Side-chain recognition between a minibinder and a RelB family antitoxin

A surface that mixes greasy and charged groups poses a double problem: a partner must cover the nonpolar side chains without stranding the charges among them. The site studied here, on a type II toxin-antitoxin system RelB family antitoxin from Staphylococcaceae, was of this kind. Its helical stretches and adjoining loops carried leucines, valines and tyrosines interspersed with acidic residues. The binder was an 81-residue minibinder with three helices.

Target sequence: MAMTQTITVQVSTEEKELIEYFSKIHGVTTSELLRQSAIEKIQHEMDIDLYNKAMKAYEEDDTTYSVEEVDKILGL

Starting binder: SEEEREAKLRKFRILLRFLLKILVSPDFGDEDGGGASIEARRLLDLMESIAEEMEDEEEREEAFRIVDRIEEYIDRAERES

Computed backbone of the complex, before any changes:
């Protein structure tokens, strides 16, 4: 059974109306809209940051690994 | 195309190398280093997405095996922390 959590956000009257309008047009709940929008923004920014960090590290050492080498490194 | 195939492999390998560095760090799994677990899972998700788009069956299957092994490792580390 998956465990779910709740985050509460306060919005202005104008924001609430806008969120409800947009949710209705797109056939999603307000919770779904808020969750998806926040997650998309977070993932996008993390992807850019993580890829840049990974590229910088790779330019210094371009070692690649087979599945067997991954197992060895991780003790599997 | 061959250029597109090679670009996907390179991207996967770049992410794999960086993810392994995070996973073997002494701080991985440390409560004070909580961000590392979040970043590791995001890197793994990115790698899985690339693997799904690989057209060559053998390359795709190997990529998924790597992803599955790393996920198992992360899951185990989280249970023990």
């Amino acid at each position: 059974m998956a465990m779910t959590q709740t985050i509460t956000v306060q919005v202005s009257t104008e924001e609430k109306e806008l969120i409800e309008y947009f949710s209705k047009i797109h056939g999603v709940t307000t919770s779904e809209l808020l969750r998806q929008s926040a997650i998309e923004k977070i993932q996008h920014e993390m992807d850019i940051d993580l890829y840049n960090k990974a590229m910088k590290a790779y330019e210094e050492d371009d070692t690649t690994y087979s599945v067997e080498e991954v197992d060895k490194i991780l003790g599997l | 195309s061959e250029e597109e195939r090679e670009a996907k492999l390179r991207k996967f390998r770049i992410l794999l190398r960086f993810l392994l560095k995070i996973l073997v760090s002494p701080d991985f799994g440390d409560e004070d280093g909580g961000g590392a677990s979040i970043e590791a899972r995001r890197l793994l998700d990115l790698m899985e997405s690339i693997a799904e788009e690989m057209e060559d069956e053998e390359e795709r299957e190997e990529a998924f095996r790597i992803v599955d092994r790393i996920e198992e490792y992360i899951d185990r580390a989280e249970r023990e922390s």

All structures and binding outcomes described here were computer predictions, and none was measured. Each mutant was made from the working design, the best one up to that point, and was compared with it.

1. The mutant carrying R42N and L46V, both in binder helix 2, had far lower predicted affinity. R42 had lain against target Q43, M46 and L50 and formed a salt bridge with target D47, which binder L46 also touched. The mutant could not be placed on the target with confidence, so its contacts were unknown. Asparagine lacks arginine's reach and charge, and valine is shorter than leucine and less suited to a helix, so either edit could have contributed.

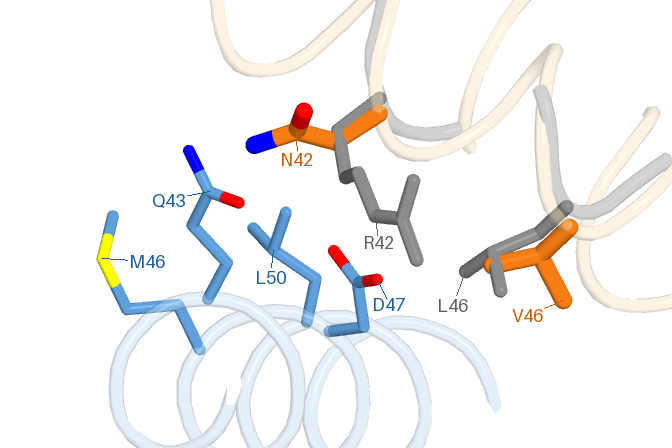
R42N and L46V near target Q43, M46, D47 and L50, with old side chains in gray, new ones in orange and target residues in blue. Only one of the repeated predictions is pictured each time, with dashes for its possible hydrogen bonds; the description keeps to bonds found in a majority of the models.

2. Given F18Y and L20F in helix 1 and R42F in helix 2, predicted binding dropped steeply. Y18 kept the contacts with target K53 and A54 and added A57, while F20 met the same target residues as leucine had: Y65, V70, I73 and L74. F42 still lay on target Q43, M46 and L50 but could not pair with D47. Elsewhere, binder R69 gained target L76, while binder R13, R17 and L23 lost target T64, D61 and L74, respectively. The missing salt bridge was a plausible cause, though the larger residue at position 20 might also have disturbed the fit.

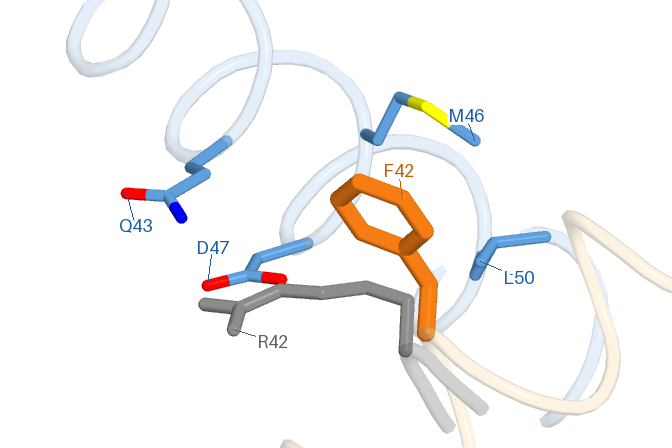
R42F beside target Q43, M46, D47 and L50.

3. Here L15Y and R42F together lowered predicted binding sharply. In helix 1, L15 had rested on target Y51; tyrosine kept that contact, reached target A54 and hydrogen-bonded to target D47. F42 touched all of arginine's former partners, including D47, but offered no charge. The added contacts did not rescue the mutant, which suggested that a neutral hydrogen bond and an aromatic ring were poor substitutes for the ion pair.

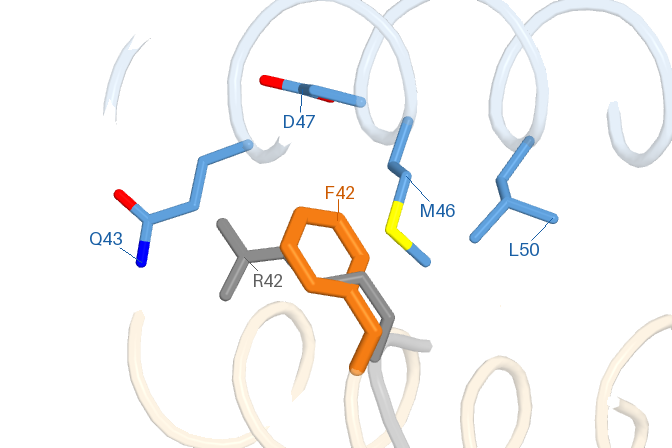
R42F among target Q43, M46, D47 and L50.

4. For E39Y in helix 2 with R69Y in helix 3, the prediction was a large loss of affinity. E39 had touched target L50 while lying near the like charge of target D49, and R69 had formed a salt bridge with target D71. No reliable arrangement of the complex emerged. Losing that bridge or accommodating two bulky rings might have outweighed any relief of repulsion, but the edits could not be separated.

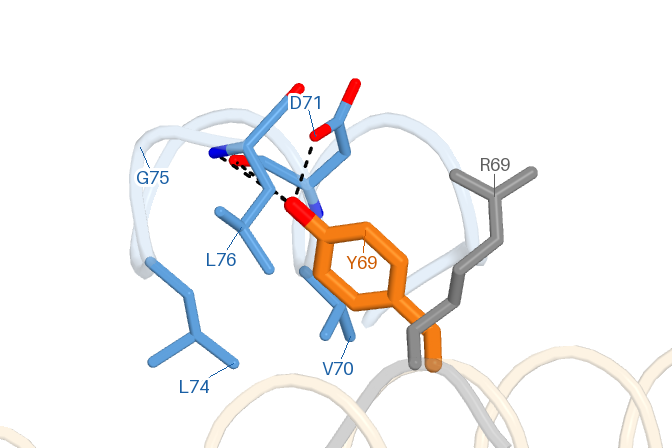
R69Y near target V70, D71, L74, G75 and L76.

5. Next to the working design, the mutant with F18Y, L23K and E39V was predicted to bind worse. Y18 again added target A57 to K53 and A54. L23, in helix 1, had covered target L74, whereas lysine found no lasting partner, and V39 only grazed target L50. Binder L20 and I70 both lost target V70, with I70 now meeting L74. Weaker coverage of the target's nonpolar side chains was a reasonable explanation.

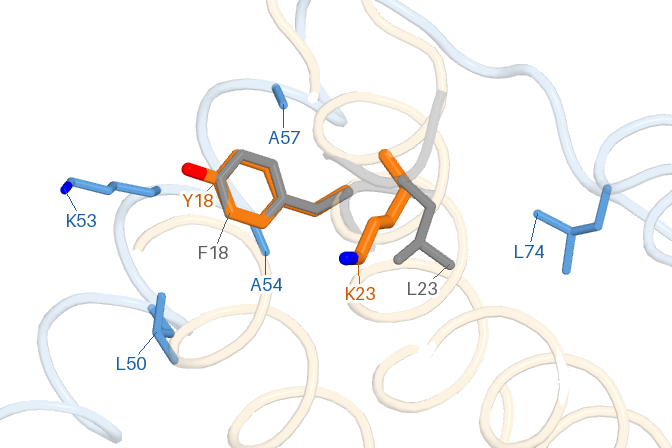
F18Y and L23K with target L50, K53, A54, A57 and L74.

6. On this prediction, E62R and I66A, both in helix 3, made binding about the same. E62 had brushed target S66 and V67, and arginine brushed only V67. Shortening I66 to alanine kept target V67 but gave up V70. Binder R17 gained a hydrogen bond to the backbone of target T63, while binder R13 lost T64. This part of the helix appeared tolerant, although opposing effects could have cancelled. Neither edit was kept.

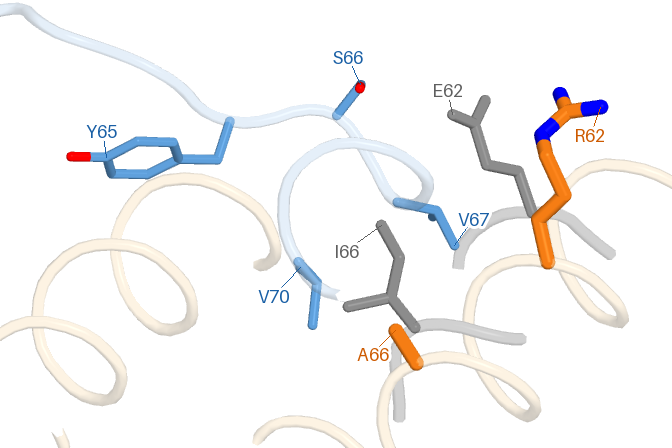
I66A and E62R beside target Y65, S66, V67 and V70.

7. The mutant combining L15E and F18P showed a large fall in computed affinity. L15 had lain on target Y51 and F18 on target K53 and A54, but the mutant yielded no dependable complex. Proline lacks the backbone NH needed for helical hydrogen bonding and might have distorted helix 1. Glutamate also put a charge where a nonpolar side chain had met an aromatic ring.

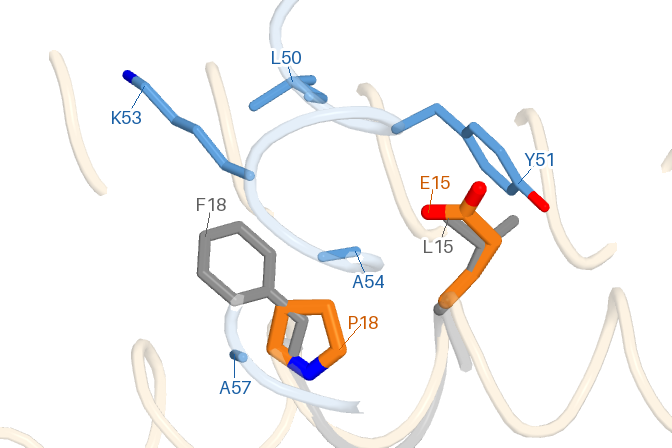
F18P and L15E, with the mutant laid onto the earlier design's pose, near target L50, Y51, K53, A54 and A57.

8. With F18E and R41H, modelled binding declined. E18 retained target A54 but lost K53, and formed no salt bridge with that lysine despite its opposite charge. Position 41, in helix 2, had no persistent target contact before or after. The loss therefore seemed more likely to stem from position 18, where a ring could cover the alanine and the lysine's hydrocarbon stem better than a carboxylate could.

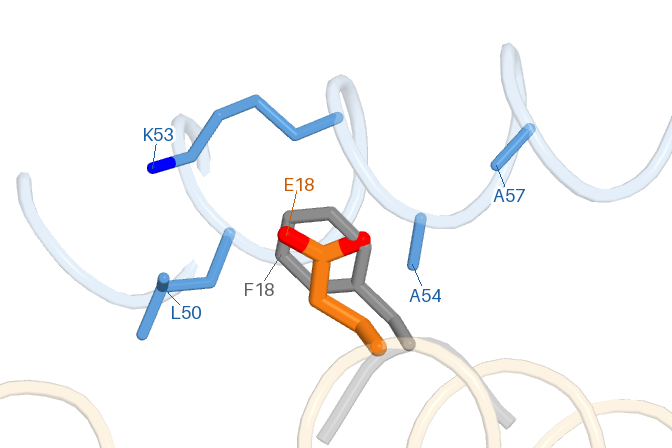
F18E facing target L50, K53, A54 and A57.

9. Here R17G in helix 1 and E58A in helix 3 raised predicted binding. R17 had lain against target Y58, D61 and Y65, with both a salt bridge and a backbone hydrogen bond to D61. Glycine merely grazed Y65, and binder position 58 had no regular target contact in either form. These contacts did not explain the gain. Removing a long side chain might have let the target loop settle, or alanine might have steadied helix 3. Both edits entered the working design.

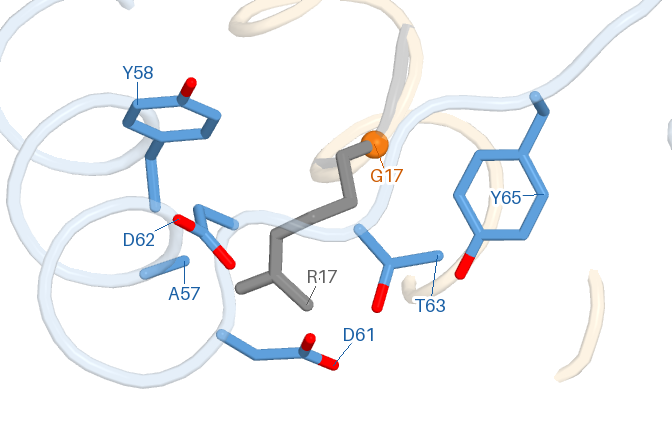
R17G beside target A57, Y58, D61, D62, T63 and Y65.

10. For K11R with R76Y, the forecast was essentially unchanged affinity. In helix 1, arginine lay on target Y51 as lysine had, consistent with both offering a long, positively charged chain to the ring. In helix 3, R76 had only skimmed target L76, and tyrosine made no lasting contact, so little seemed at stake there. The edits were not retained.

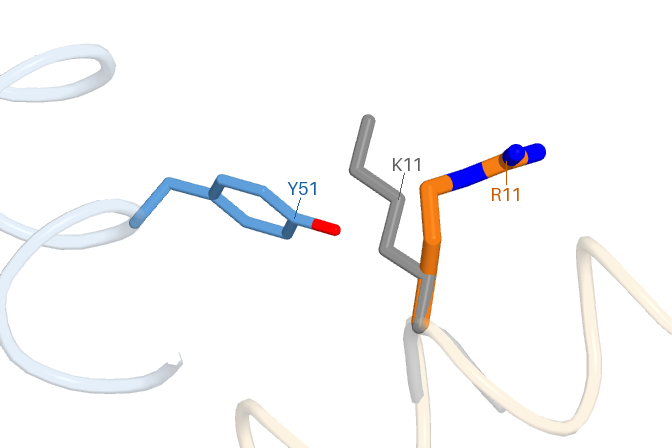
K11R against target Y51.

11. Compared with the working design, the mutant bearing L20K, R42E and R76K bound far worse in the model. L20 had nestled among target Y65, V70, I73 and L74, of which lysine kept only I73. E42 still touched target M46 and L50, but lost Q43 and faced D47 with a like charge. K76 gave up a marginal contact with target L76, and binder R69 lost target V67. A charge in the hydrophobic cluster and repulsion in place of a salt bridge were both credible causes.

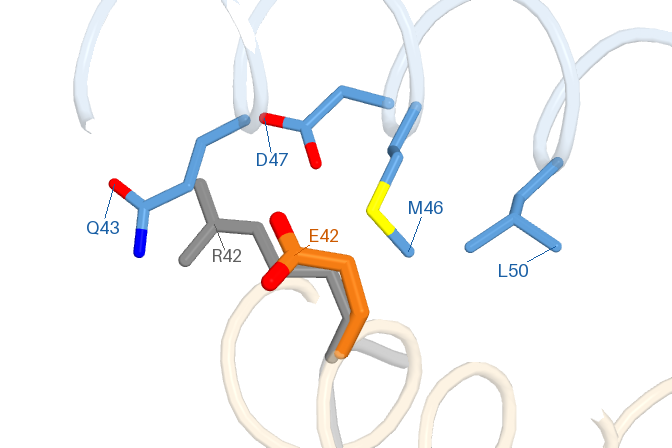
R42E near target Q43, M46, D47 and L50.

12. By this prediction, E39S, R42Y and E62R would make binding much weaker. In the working design, E39 touched target L50 and paired with K53 while remaining near D49; R42 bridged to target D47; and E62 lay on target V67. The mutant's position on the target was too uncertain to assign contacts. Since E62R had been tolerated in mutant 6, suspicion fell on helix 2, where neither serine nor tyrosine could preserve an ion pair.

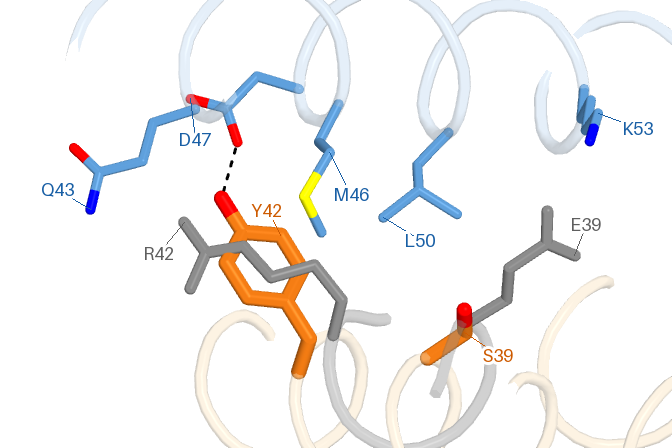
R42Y and E39S near target Q43, M46, D47, L50 and K53.

13. The mutant with L16I and F18M, both in helix 1, had lower predicted affinity. L16 had touched target V70, whereas isoleucine touched Y65 instead. M18 kept phenylalanine's partners, target K53 and A54. Both edits preserved nonpolar character, so shape probably mattered: isoleucine branches closer to the backbone, and flexible methionine lacks a broad, flat face.

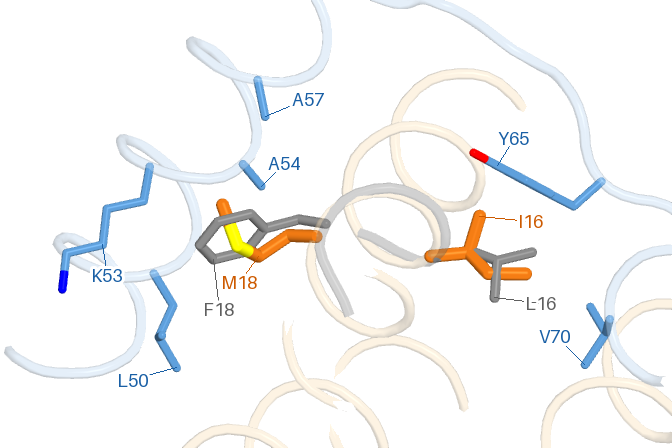
F18M and L16I with target L50, K53, A54, A57, Y65 and V70.

14. Given R13Q, L46M and Y73F, one in each helix, predicted binding rose. R13 had touched target T64; glutamine kept that contact, added Y65 and hydrogen-bonded to the Y65 backbone. Binder M46 stayed against target D47 and F73 against target L74, while binder E39 lost its salt bridge to target K53. The new hydrogen bond was an attractive explanation, since an amide pairs well with exposed loop backbone, but no edit was tested alone. All three were carried forward.

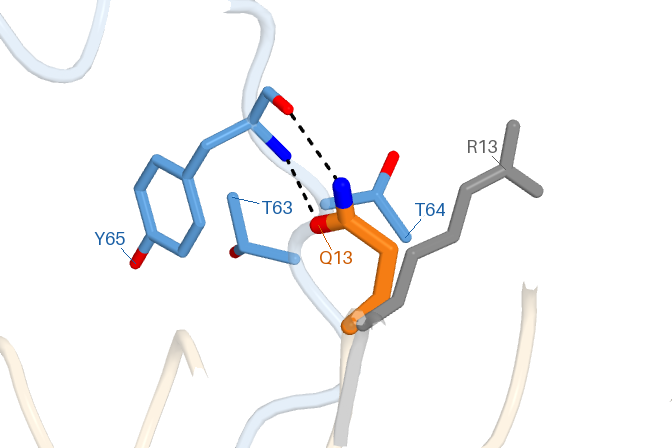
R13Q beside target T63, T64 and Y65.

15. Here F18Y and E62F kept predicted binding roughly steady. Y18 lay on target K53 and A54, as phenylalanine had. E62 had touched target V67 and hydrogen-bonded to its backbone, close to the like charge of target E68. F62 lost both the bond and the repulsion and rested on target S66 and V67, perhaps an even exchange. Binder M46 gained target L50, and binder I70 lost target V70. The working design was unchanged.

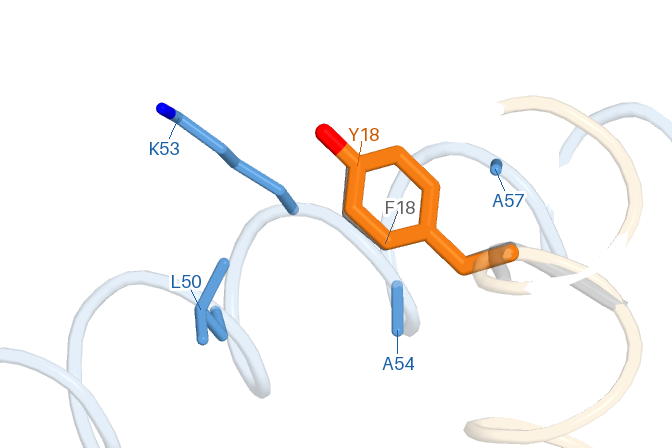
F18Y alongside target L50, K53, A54 and A57.

16. For F18Y with E72R, the model indicated little change in affinity. Y18 again met target K53 and A54, and binder M46 again picked up target L50. Position 72, in helix 3, had no sustained target contact with either charge. The extra hydroxyl at position 18 thus appeared harmless but unhelpful, suggesting that the losses in mutants 2 and 5 came from their other edits. Neither edit was adopted.

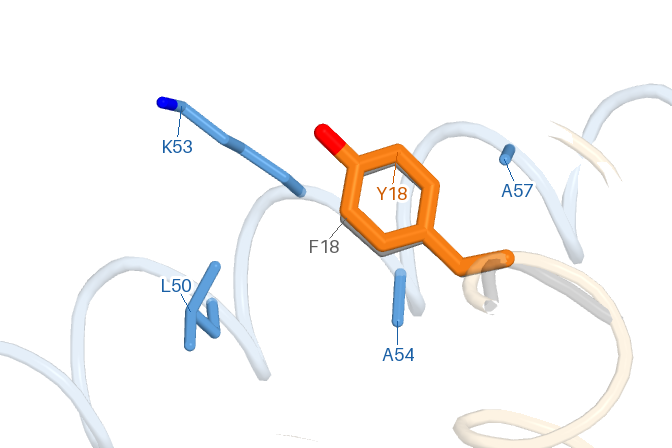
F18Y with target L50, K53, A54 and A57.

The best design overall was mutant 14, which differed from the start by R13Q, R17G, L46M, E58A and Y73F. It was predicted to bind far better than the starting binder, and its interface was modelled with confidence.

Final binder: SEEEREAKLRKFQILLGFLLKILVSPDFGDEDGGGASIEARRLLDMMESIAEEMEDEAEREEAFRIVDRIEEFIDRAERES

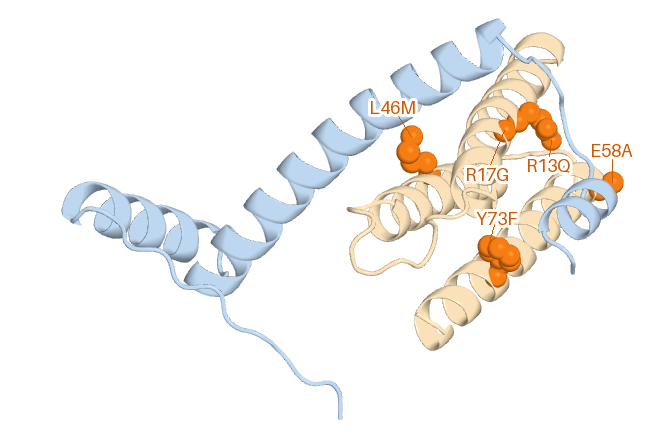
The whole final complex, with the target in pale blue, the binder in pale orange and side chains that differ from the start as orange spheres.

Taken together, the predictions favored nonpolar coverage of the target, supported by a few well-placed polar groups. Because edits came in combination, each preference remained an inference. Arginine at binder position 42, paired with target D47, had the most consistent support: every mutant that replaced it fared far worse. R69, opposite target D71, also seemed worth keeping. The favored nonpolar residues were leucine at 15 against target Y51, phenylalanine or tyrosine at 18 over target K53 and A54, and leucines at 16, 20 and 23 against the cluster of target Y65, V70, I73 and L74.

At the target loop, the best design used glutamine at 13 to bond with the Y65 backbone and glycine at 17, with binder K21 forming a salt bridge to target D61. It placed methionine at 46 against target D47 and phenylalanine at 73 against target L74. Binder positions 11, 62, 66, 72 and 76 tolerated some change. The predictions disfavored charges at binder positions 15, 18, 20 and 23, proline within helix 1, and any neutral or acidic replacement tried for R42.